Design review of a minibinder against a rubrerythrin domain

The target was a bacterial rubrerythrin diiron-binding domain-containing protein.

Target sequence: MTLQEAIGTALDYEVKVRDHYLKSAKVLEDLKGRALFELLSREEDGHVAYLNHCLDEWKATGKVVIAAPVKSLLPKGVVWIDEAKKRLQKRPGKRVASGTELEAVKLALQYEMEASSFYRTLVSTLPEAERALFAAFLTIEDGHVALVQAQLDAVQGLGFWFDTMEFNLEAG

Starting design: QLMKLLEAIGESREFVAELIKEEEEAGGEDSEDDIDFLEKLLEPLSEYYDEVAEEVAEEIAEEAAESQ

Modelled complex:
């Protein structure tokens, strides 16, 4: 896989995940989930902008500047992601998630796992000089996987056997 | 491109701020915890907005210097 192909494929994953977060934020009933997906969608927007910049540089010069001057678009957020995850883990959701909400969170998790898997492959197979960019993305996307998993665990926790009886009212 | 990103982050920031306002007005038993969580997300969103705004300002300045 060439670097250009790697960036293009990364863009495809990031756009798919971003678009899913944006769409899902509008249909989630849980306020914490809605806000979380809004923030995640904007972080993915930053990833998309950065990768587009890298692709444009490659098209113009045949080279990619891995430490691009657009520093605000570099993968950041490890701290807020870890804090949000810990908070979700300490407190299960308060309501039974609808089937639609549950499927939205599950699909987000699937997309994040696919993206993380792809970045892990790049870090393990690309030349050393090119790995730093994708290692940064891998770190962030692994954080997204853990955070969305924590959200999924929280909403499923309300589906425990007594909460399952209340679940029929939300799912109906 | 950076300008579109800045506008999008701004929209999300406003959306989260509205969720906080709505939760403050509703005032349920768990509102304090929900508001605290929302505020914890609003902070990094606002920081991201400020960082992108700085980059937009730098880009505009560079383009002005080059477009002579």
């Amino acid at each position: 896989m060439t670097l250009q192909e790697a960036i293009g494929t990364a863009l495809d994953y990031e756009v798919k995940v971003r678009d899913h977060y944006l769409k899902s934020a509008k249909v989630l009933e849980d306020l914490k989930g809605r806000a979380l997906f809004e923030l995640l969608s904007r972080e993915e927007d930053g990833h998309v902008a950065y990768l587009n910049h890298c692709l444009d540089e490659w098209k113009a010069t045949g080279k990619v500047v891995i430490a691009a001057p657009v520093k605000s678009l570099l993968p950041k957020g490890v701290v807020w992601i870890d804090e949000a995850k810990k908070r979700l883990q300490k407190r299960p959701g308060k309501r039974v998630a609808s089937g639609t909400e549950l499927e939205a969170v599950k699909l987000a998790l699937q997309y994040e796992m696919e993206a993380s898997s792809f970045y892990r492959t790049l870090v393990s197979t690309l030349p050393e000089a090119e790995r730093a960019l994708f290692a940064a993305f891998l770190t962030i996307e692994d954080g997204h996987v853990a955070l969305v998993q924590a959200q999924l665990d929280a909403v499923q926790g309300l589906g425990f056997w007594f909460d399952t009886m209340e679940f029929n009212l939300e799912a109906g | 491109q950076l300008m579109k990103l800045l506008e999008a982050i701004g929209e999300s920031r406003e959306f989260v701020a509205e969720l906080i306002k709505e939760e403050e007005e509703a005032g349920g038993e768990d509102s304090e915890d929900d508001i605290d969580f929302l505020e914890k997300l609003l902070e990094p969103l606002s920081e991201y907005y400020d960082e992108v705004a700085e980059e937009v300002a730098e880009e505009i300045a560079e383009e002005a210097a080059e477009s002579q």

All structures and binding effects described here were computed, and none was measured.

Step 1 changed the binder's Glu23 to Asp, at the end of the first helix, where the glutamate rested against target Leu31. Relative to the starting design, the change was predicted to be highly detrimental to binding. The variant could not be placed reliably on the target. Aspartate keeps the charge but is one methylene shorter, so it may have offered the leucine less nonpolar surface and brought the carboxylate too close.

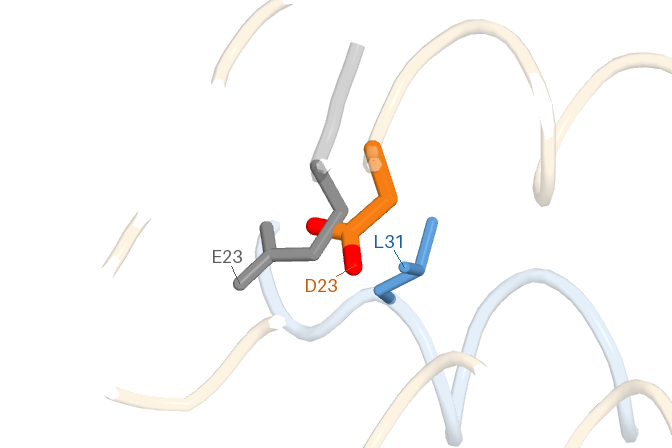
Glu23 to Asp near target Leu31, with the old side chain gray, the new one orange and target residues blue, as in all close-ups. In every panel, a dashed line is a polar contact in that particular model; the text counts only contacts that most of the models share.

Step 2 changed Asp33 to Trp and Val52 to Leu, both in the binder's second helix. Asp33 formed a salt bridge with target Arg91, and Val52 touched target Ser72. The thing to know about this pair is that it greatly weakened the predicted interaction. No dependable binding arrangement emerged. Losing an acid beside a basic stretch of the target was a plausible cause, but the larger residue at position 52 could also have contributed.

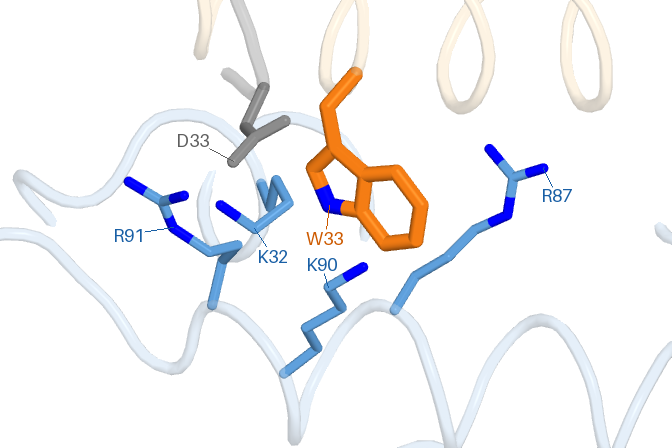
Asp33 to Trp, with target Lys32, Arg87, Lys90 and Arg91.

Step 3 changed Lys40 to Phe in the binder's second helix, where the lysine sat close to the like charge of target Arg87. When binding was computed for this variant, the result was a gain over the starting design. The new ring lay against target Trp80, Glu83, Ala84 and Arg87. It probably helped both by removing a repulsion and by covering a surface made of an indole, a methyl group and the stems of charged side chains. Phe40 was carried forward in the best design so far.

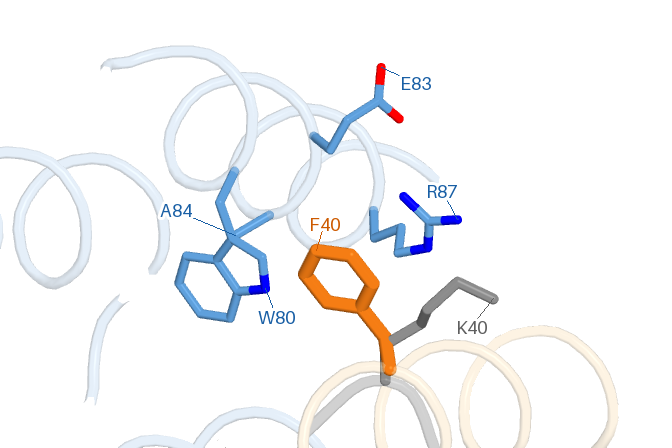
Lys40 to Phe, with target Trp80, Glu83, Ala84 and Arg87.

Step 4 changed Leu5 to Tyr, early in the binder's first helix, where the leucine touched target Asp45 and Gly46. The variant's predicted affinity seemed about the same as that of the best design so far. Tyrosine kept those contacts and added hydrogen bonds to target Ser72 and the backbone of target Arg42. These may only have replaced bonds to water, and the change was not kept.

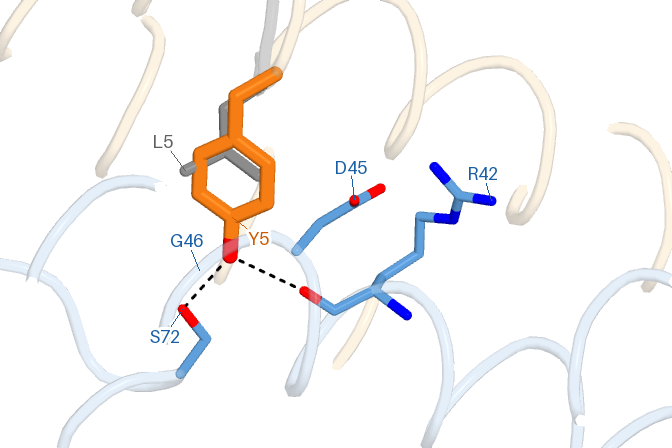
Leu5 to Tyr, with target Arg42, Asp45, Gly46 and Ser72.

Step 5 combined Leu5 to Tyr with Glu18 to Arg. Leu5 lay against target Asp45 and Gly46, while Glu18, further along the same helix, had no steady partner on the target. Predicted binding stayed put, and neither change was kept. Tyr5 now hydrogen-bonded to the backbone of target Arg42 and Gly46. Arg18 also found no lasting partner, which probably explained why reversing the charge added nothing to the result for tyrosine alone.

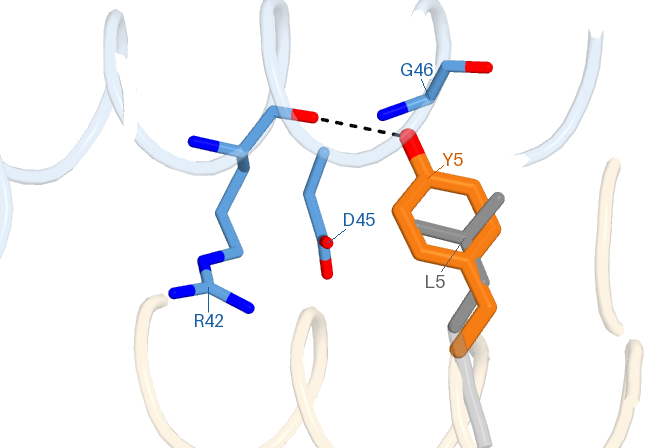
Leu5 to Tyr, with target Arg42, Asp45 and Gly46.

Step 6 changed Leu45 to Gln in the binder's second helix, where the leucine only grazed target Leu39 and Leu73. Relative to the best design so far, this was predicted to be very harmful to binding. Glutamine grazed the same residues, but the binder shifted, and its Leu5 and Ala8 lost contacts along target Arg42, Asp45 and Gly46. A polar amide was probably a poor fit between leucines, even where direct contact looked light.

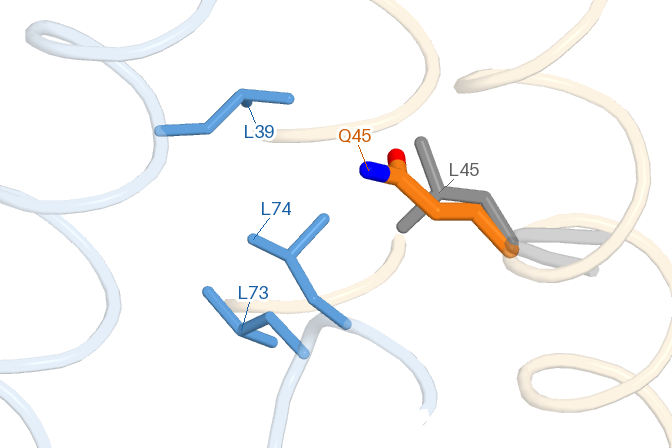
Leu45 to Gln, with target Leu39, Leu73 and Leu74 and the old binder laid onto the new pose.

Step 7 changed the binder's Leu38 to Glu, at a second-helix position in light contact with target Leu31 and Ala35. The change sharply weakened the modelled interaction, and the complex had no trustworthy arrangement. A carboxylate in this nonpolar setting would probably have shed water without finding a compensating partner, and it may also have disturbed the packing between the binder's own helices.

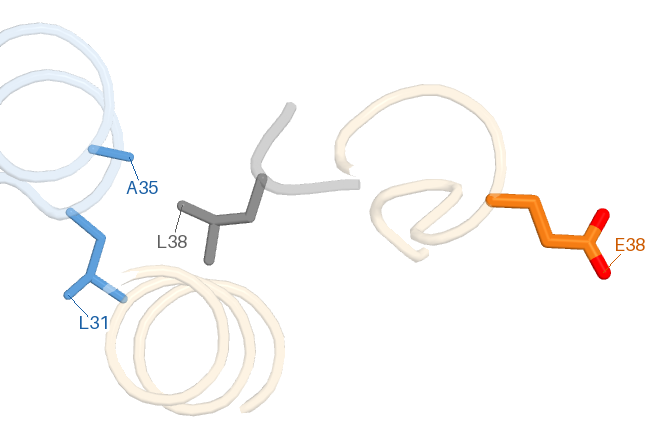
Leu38 to Glu, with target Leu31 and Ala35 and the variant laid onto the earlier design's pose.

Step 8 changed Glu51 to Gln, further down the binder's second helix, where the glutamate brushed target Lys71. The computed result for binding was parity with the best design so far. Glutamine brushed the same lysine, suggesting that the charge at this edge contributed little. Glu51 stayed.

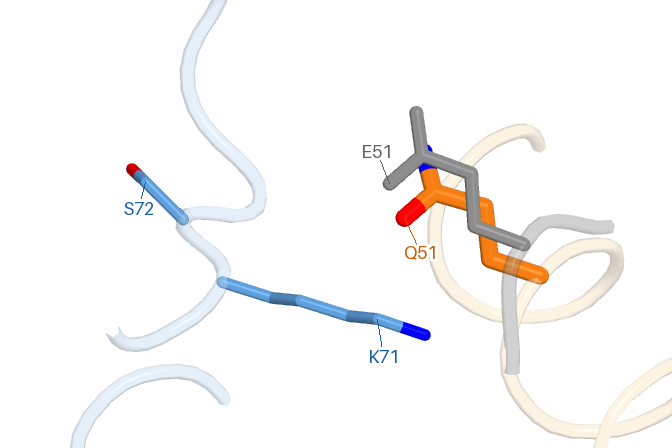
Glu51 to Gln, with target Lys71 and Ser72.

Step 9 changed the binder's Pro44 to Ile and Leu45 to Phe. Pro44 sat against target Leu73, Pro75 and Trp80, and Leu45 lightly touched target Leu39 and Leu73. The variant's predicted affinity appeared lower than that of the best design so far. The binder shifted, leaving Ile44 against only Pro75 of the proline's partners, while Phe45 met target Leu39 and Leu74. The added bulk may have fitted poorly, though the two effects could not be separated.

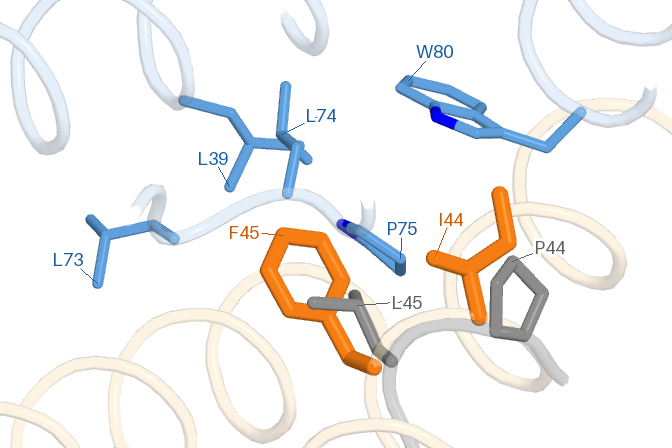
Pro44 to Ile and Leu45 to Phe, with target Leu39, Leu73, Leu74, Pro75 and Trp80 and the old binder laid onto the new pose.

Step 10 changed the binder's Pro44 to Lys, at the position facing target Leu73, Pro75 and Trp80. Predicted binding held level, and the change was not kept. Lysine retained the tryptophan contact, while a shift brought binder Leu5 and Ala8 onto target Leu73, perhaps making up for what was lost. Proline was apparently not essential, which cast some suspicion on Phe45 in step 9 without clearing Ile44.

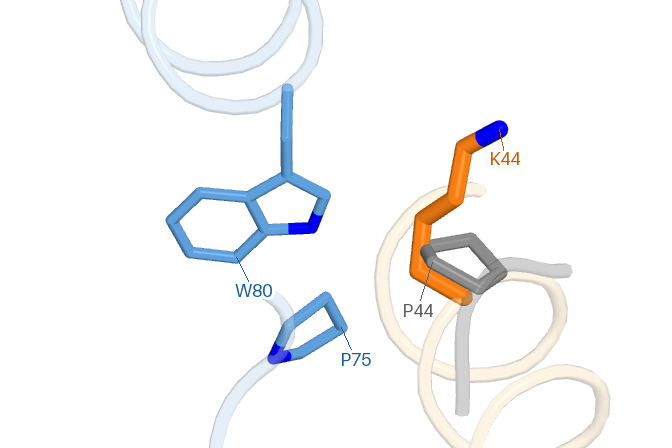
Pro44 to Lys, with target Pro75 and Trp80 and the old binder laid onto the new pose.

Step 11 changed the binder's Ala8 to Pro and Phe37 to Tyr. Ala8 touched target Arg42 and shared a backbone hydrogen bond with it, and Phe37 lay among target Lys32, Arg87 and Leu88. Relative to the best design so far, the pair was predicted to be neutral for binding and was not kept. Both residues preserved these contacts, and Tyr37 added a hydrogen bond to the backbone of target Lys32. The site seemed to accept either ring, although opposing effects of the two changes could have cancelled.

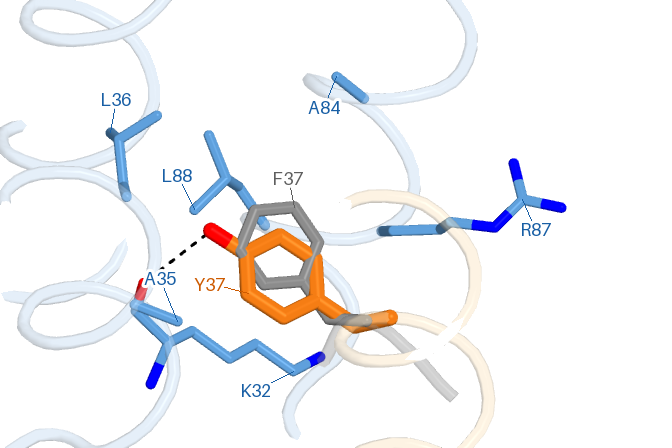
Phe37 to Tyr, with target Lys32, Ala35, Leu36, Ala84, Arg87 and Leu88.

Step 12 changed the binder's Ile9 to Val and Leu41 to His. Ile9 skimmed target Arg42, while Leu41 nestled against target Ala35, Leu39 and Trp80. Together they severely weakened the predicted interaction. Val9 still skimmed the arginine, and His41 touched target Leu36, Leu39 and Trp80. A polar imidazole in such a hydrophobic spot was the likelier cause, but neither change was tested alone.

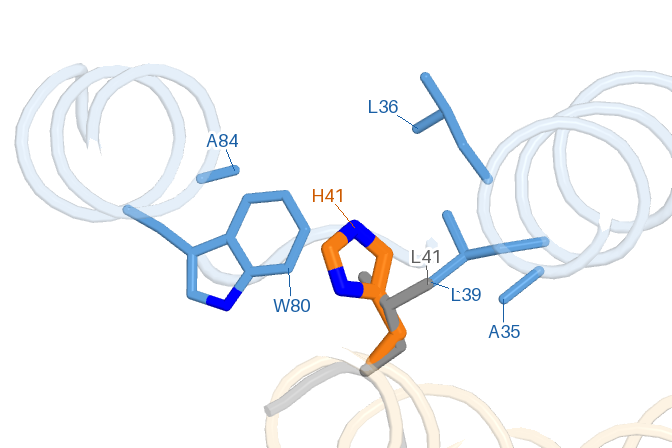
Leu41 to His, with target Ala35, Leu36, Leu39, Trp80 and Ala84.

Step 13 changed Phe15 to Arg in the middle of the binder's first helix, where the ring rested on target Glu38. Computed binding came out level with the best design so far. Arg15 formed a salt bridge with that glutamate, and binder Glu11 formed another with target Arg42, while binder Leu5 and Ala8 lost contacts. The gains and losses may have balanced, and Phe15 stayed.

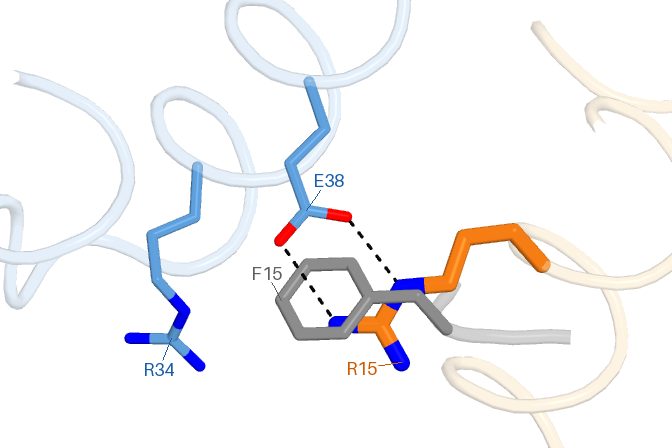
Phe15 to Arg, with target Arg34 and Glu38.

Step 14 changed the binder's Leu19 to Ile and Asp34 to Arg. Leu19 lightly touched target Leu31 and Arg34, and Asp34 also lay against Leu31. The variant's predicted affinity was far lower than that of the best design so far. Both new residues touched target Leu31, so the contacts explained little. Placing a positive charge near target Lys32 may have been costly, as may putting a beta-branched residue in the first helix.

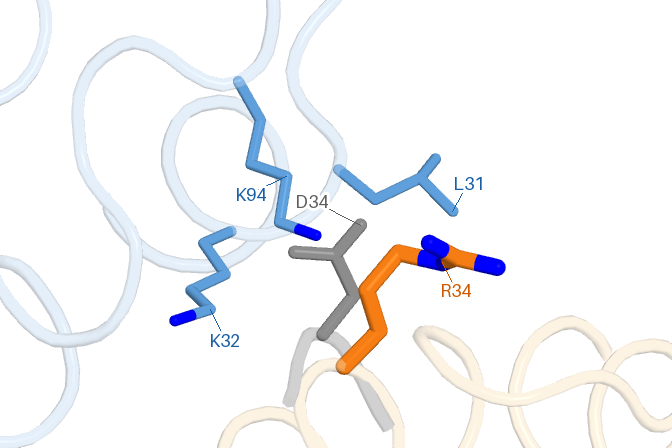
Asp34 to Arg, with target Leu31, Lys32 and Lys94.

Step 15 changed the binder's Leu5 to Tyr and Ala8 to Met. Leu5 touched target Asp45 and Gly46, and Ala8 had its contact and backbone hydrogen bond with target Arg42. Predicted binding went up. The first helix found new partners, with Tyr5 against target Lys71 and Met8, Ile9 and Ser12 all against target Leu73, while Ser12 gave up target Glu38 and Arg42. Tyrosine alone had been neutral, so methionine appeared to make the difference, by itself or together with Tyr5. Its long, flexible, nonpolar side chain probably suited the leucine on this loop. Both changes joined Phe40 in the best design so far.

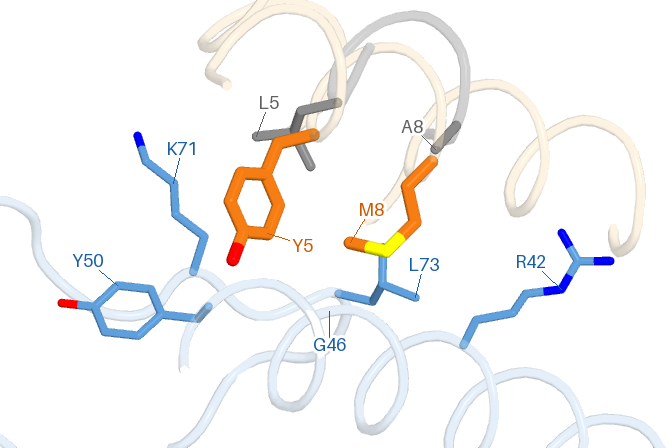
Leu5 to Tyr and Ala8 to Met, with target Arg42, Gly46, Tyr50, Lys71 and Leu73 and the old binder laid onto the new pose.

Step 16 changed the binder's Glu23 to Phe and Leu38 to Val, both of which had touched target Leu31. Relative to the best design so far, the pair was predicted to damage binding badly. Phe23 reached target Leu31 and Lys32, but Val38 made no steady contact, and binder Phe15 and Val16 lost target Ala35 and Leu39, respectively. Valine may have been too short, or the ring may have displaced the first helix. Each position had now fared poorly with two different replacements, although this pairing left the blame uncertain.

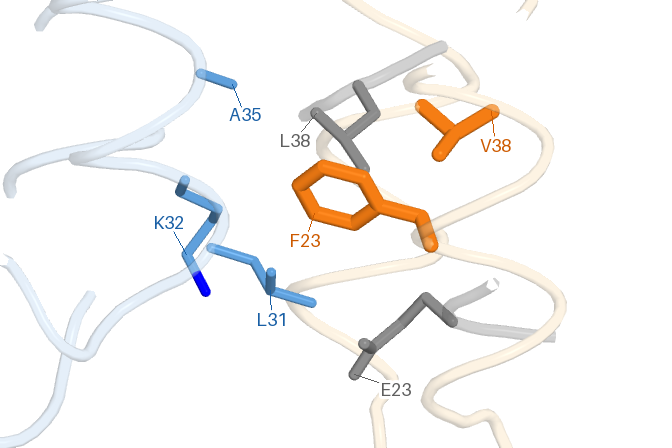
Glu23 to Phe and Leu38 to Val, with target Leu31, Lys32 and Ala35.

Step 17 changed Glu55 to Ile, late in the binder's second helix, where the glutamate had no lasting target contact. The change left the predicted interaction essentially alone and was not kept. Isoleucine found no partner either, so its hydrophobic surface presumably went unused.

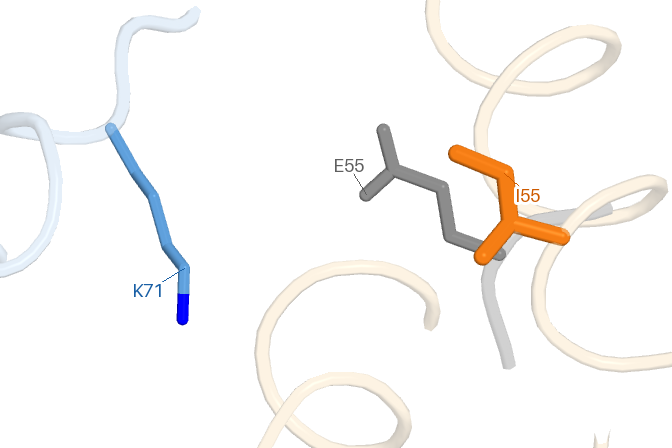
Glu55 to Ile, with target Lys71.

Step 18 changed Val16 to Glu in the binder's first helix, where the valine sat against target Leu39. The computed result for binding was a large loss relative to the best design so far. No reliable placement was found. As with Leu38 to Glu, the likely problem was a charge forced against the nonpolar face of this target helix.

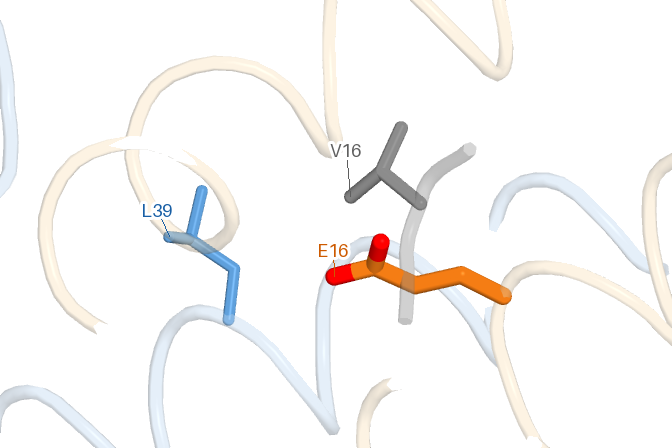
Val16 to Glu, with target Leu39.

Step 19 changed the binder's Tyr5 to Gln, where the ring lay against target Lys71. The variant's predicted affinity appeared lower than that of the best design so far. Gln5 only grazed target Gly46 and Ala49. Binder Met8, Ile9 and Ser12 all left target Leu73, with Met8 moving to target Arg42 and Ser12 returning to target Glu38. This suggested that tyrosine, though no better than leucine when position 8 was alanine, helped hold the methionine-bearing helix against the loop.

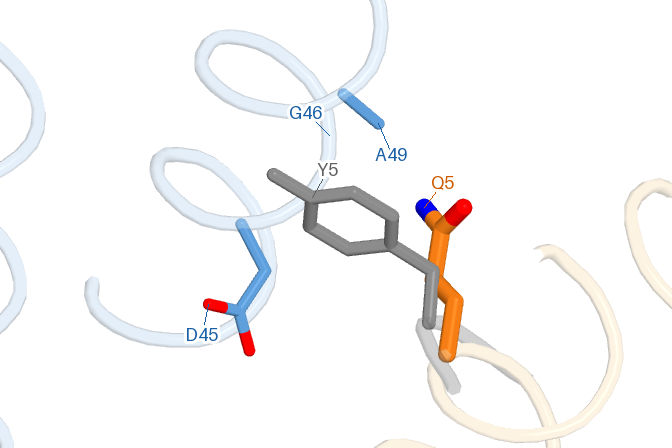
Tyr5 to Gln, with target Asp45, Gly46 and Ala49 and the old binder laid onto the new pose.

The best design overall came from step 15 and carried Leu5 to Tyr, Ala8 to Met and Lys40 to Phe. It was predicted to bind far better than the starting design, with a confidently modelled interface.

Final design: QLMKYLEMIGESREFVAELIKEEEEAGGEDSEDDIDFLEFLLEPLSEYYDEVAEEVAEEIAEEAAESQ

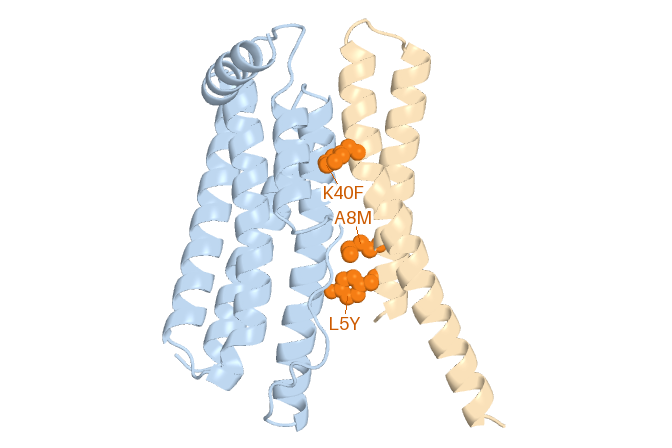
The final complex, with the target pale blue, the binder pale orange and the side chains that differ from the start as orange spheres.

For this target, the predictions favored nonpolar cover over Leu31, Ala35, Leu39, Leu73 and Trp80. On the binder, that meant aliphatic residues in the middle of the interface, at Val16, Leu38, Leu45 and probably Leu41. They favored an aromatic ring at binder position 40 against target Trp80 and Arg87, with Phe or Tyr beside it at position 37. They also favored Tyr5 and Met8 together against the target loop bearing Lys71 and Leu73. Glu23 was best left at full length beside target Leu31. The acids at binder positions 33, 34 and 36, near the target's basic residues, seemed worth keeping, though 33 and 34 were changed only in pairs and 36 was never changed.

The predictions argued against charged or polar side chains at the central aliphatic positions, even lightly touching ones, and against a positive charge facing target Arg87. Binder positions 15, 18, 44, 51 and 55 each tolerated a substitution, but extra hydrogen bonds or salt bridges did not by themselves improve predicted binding.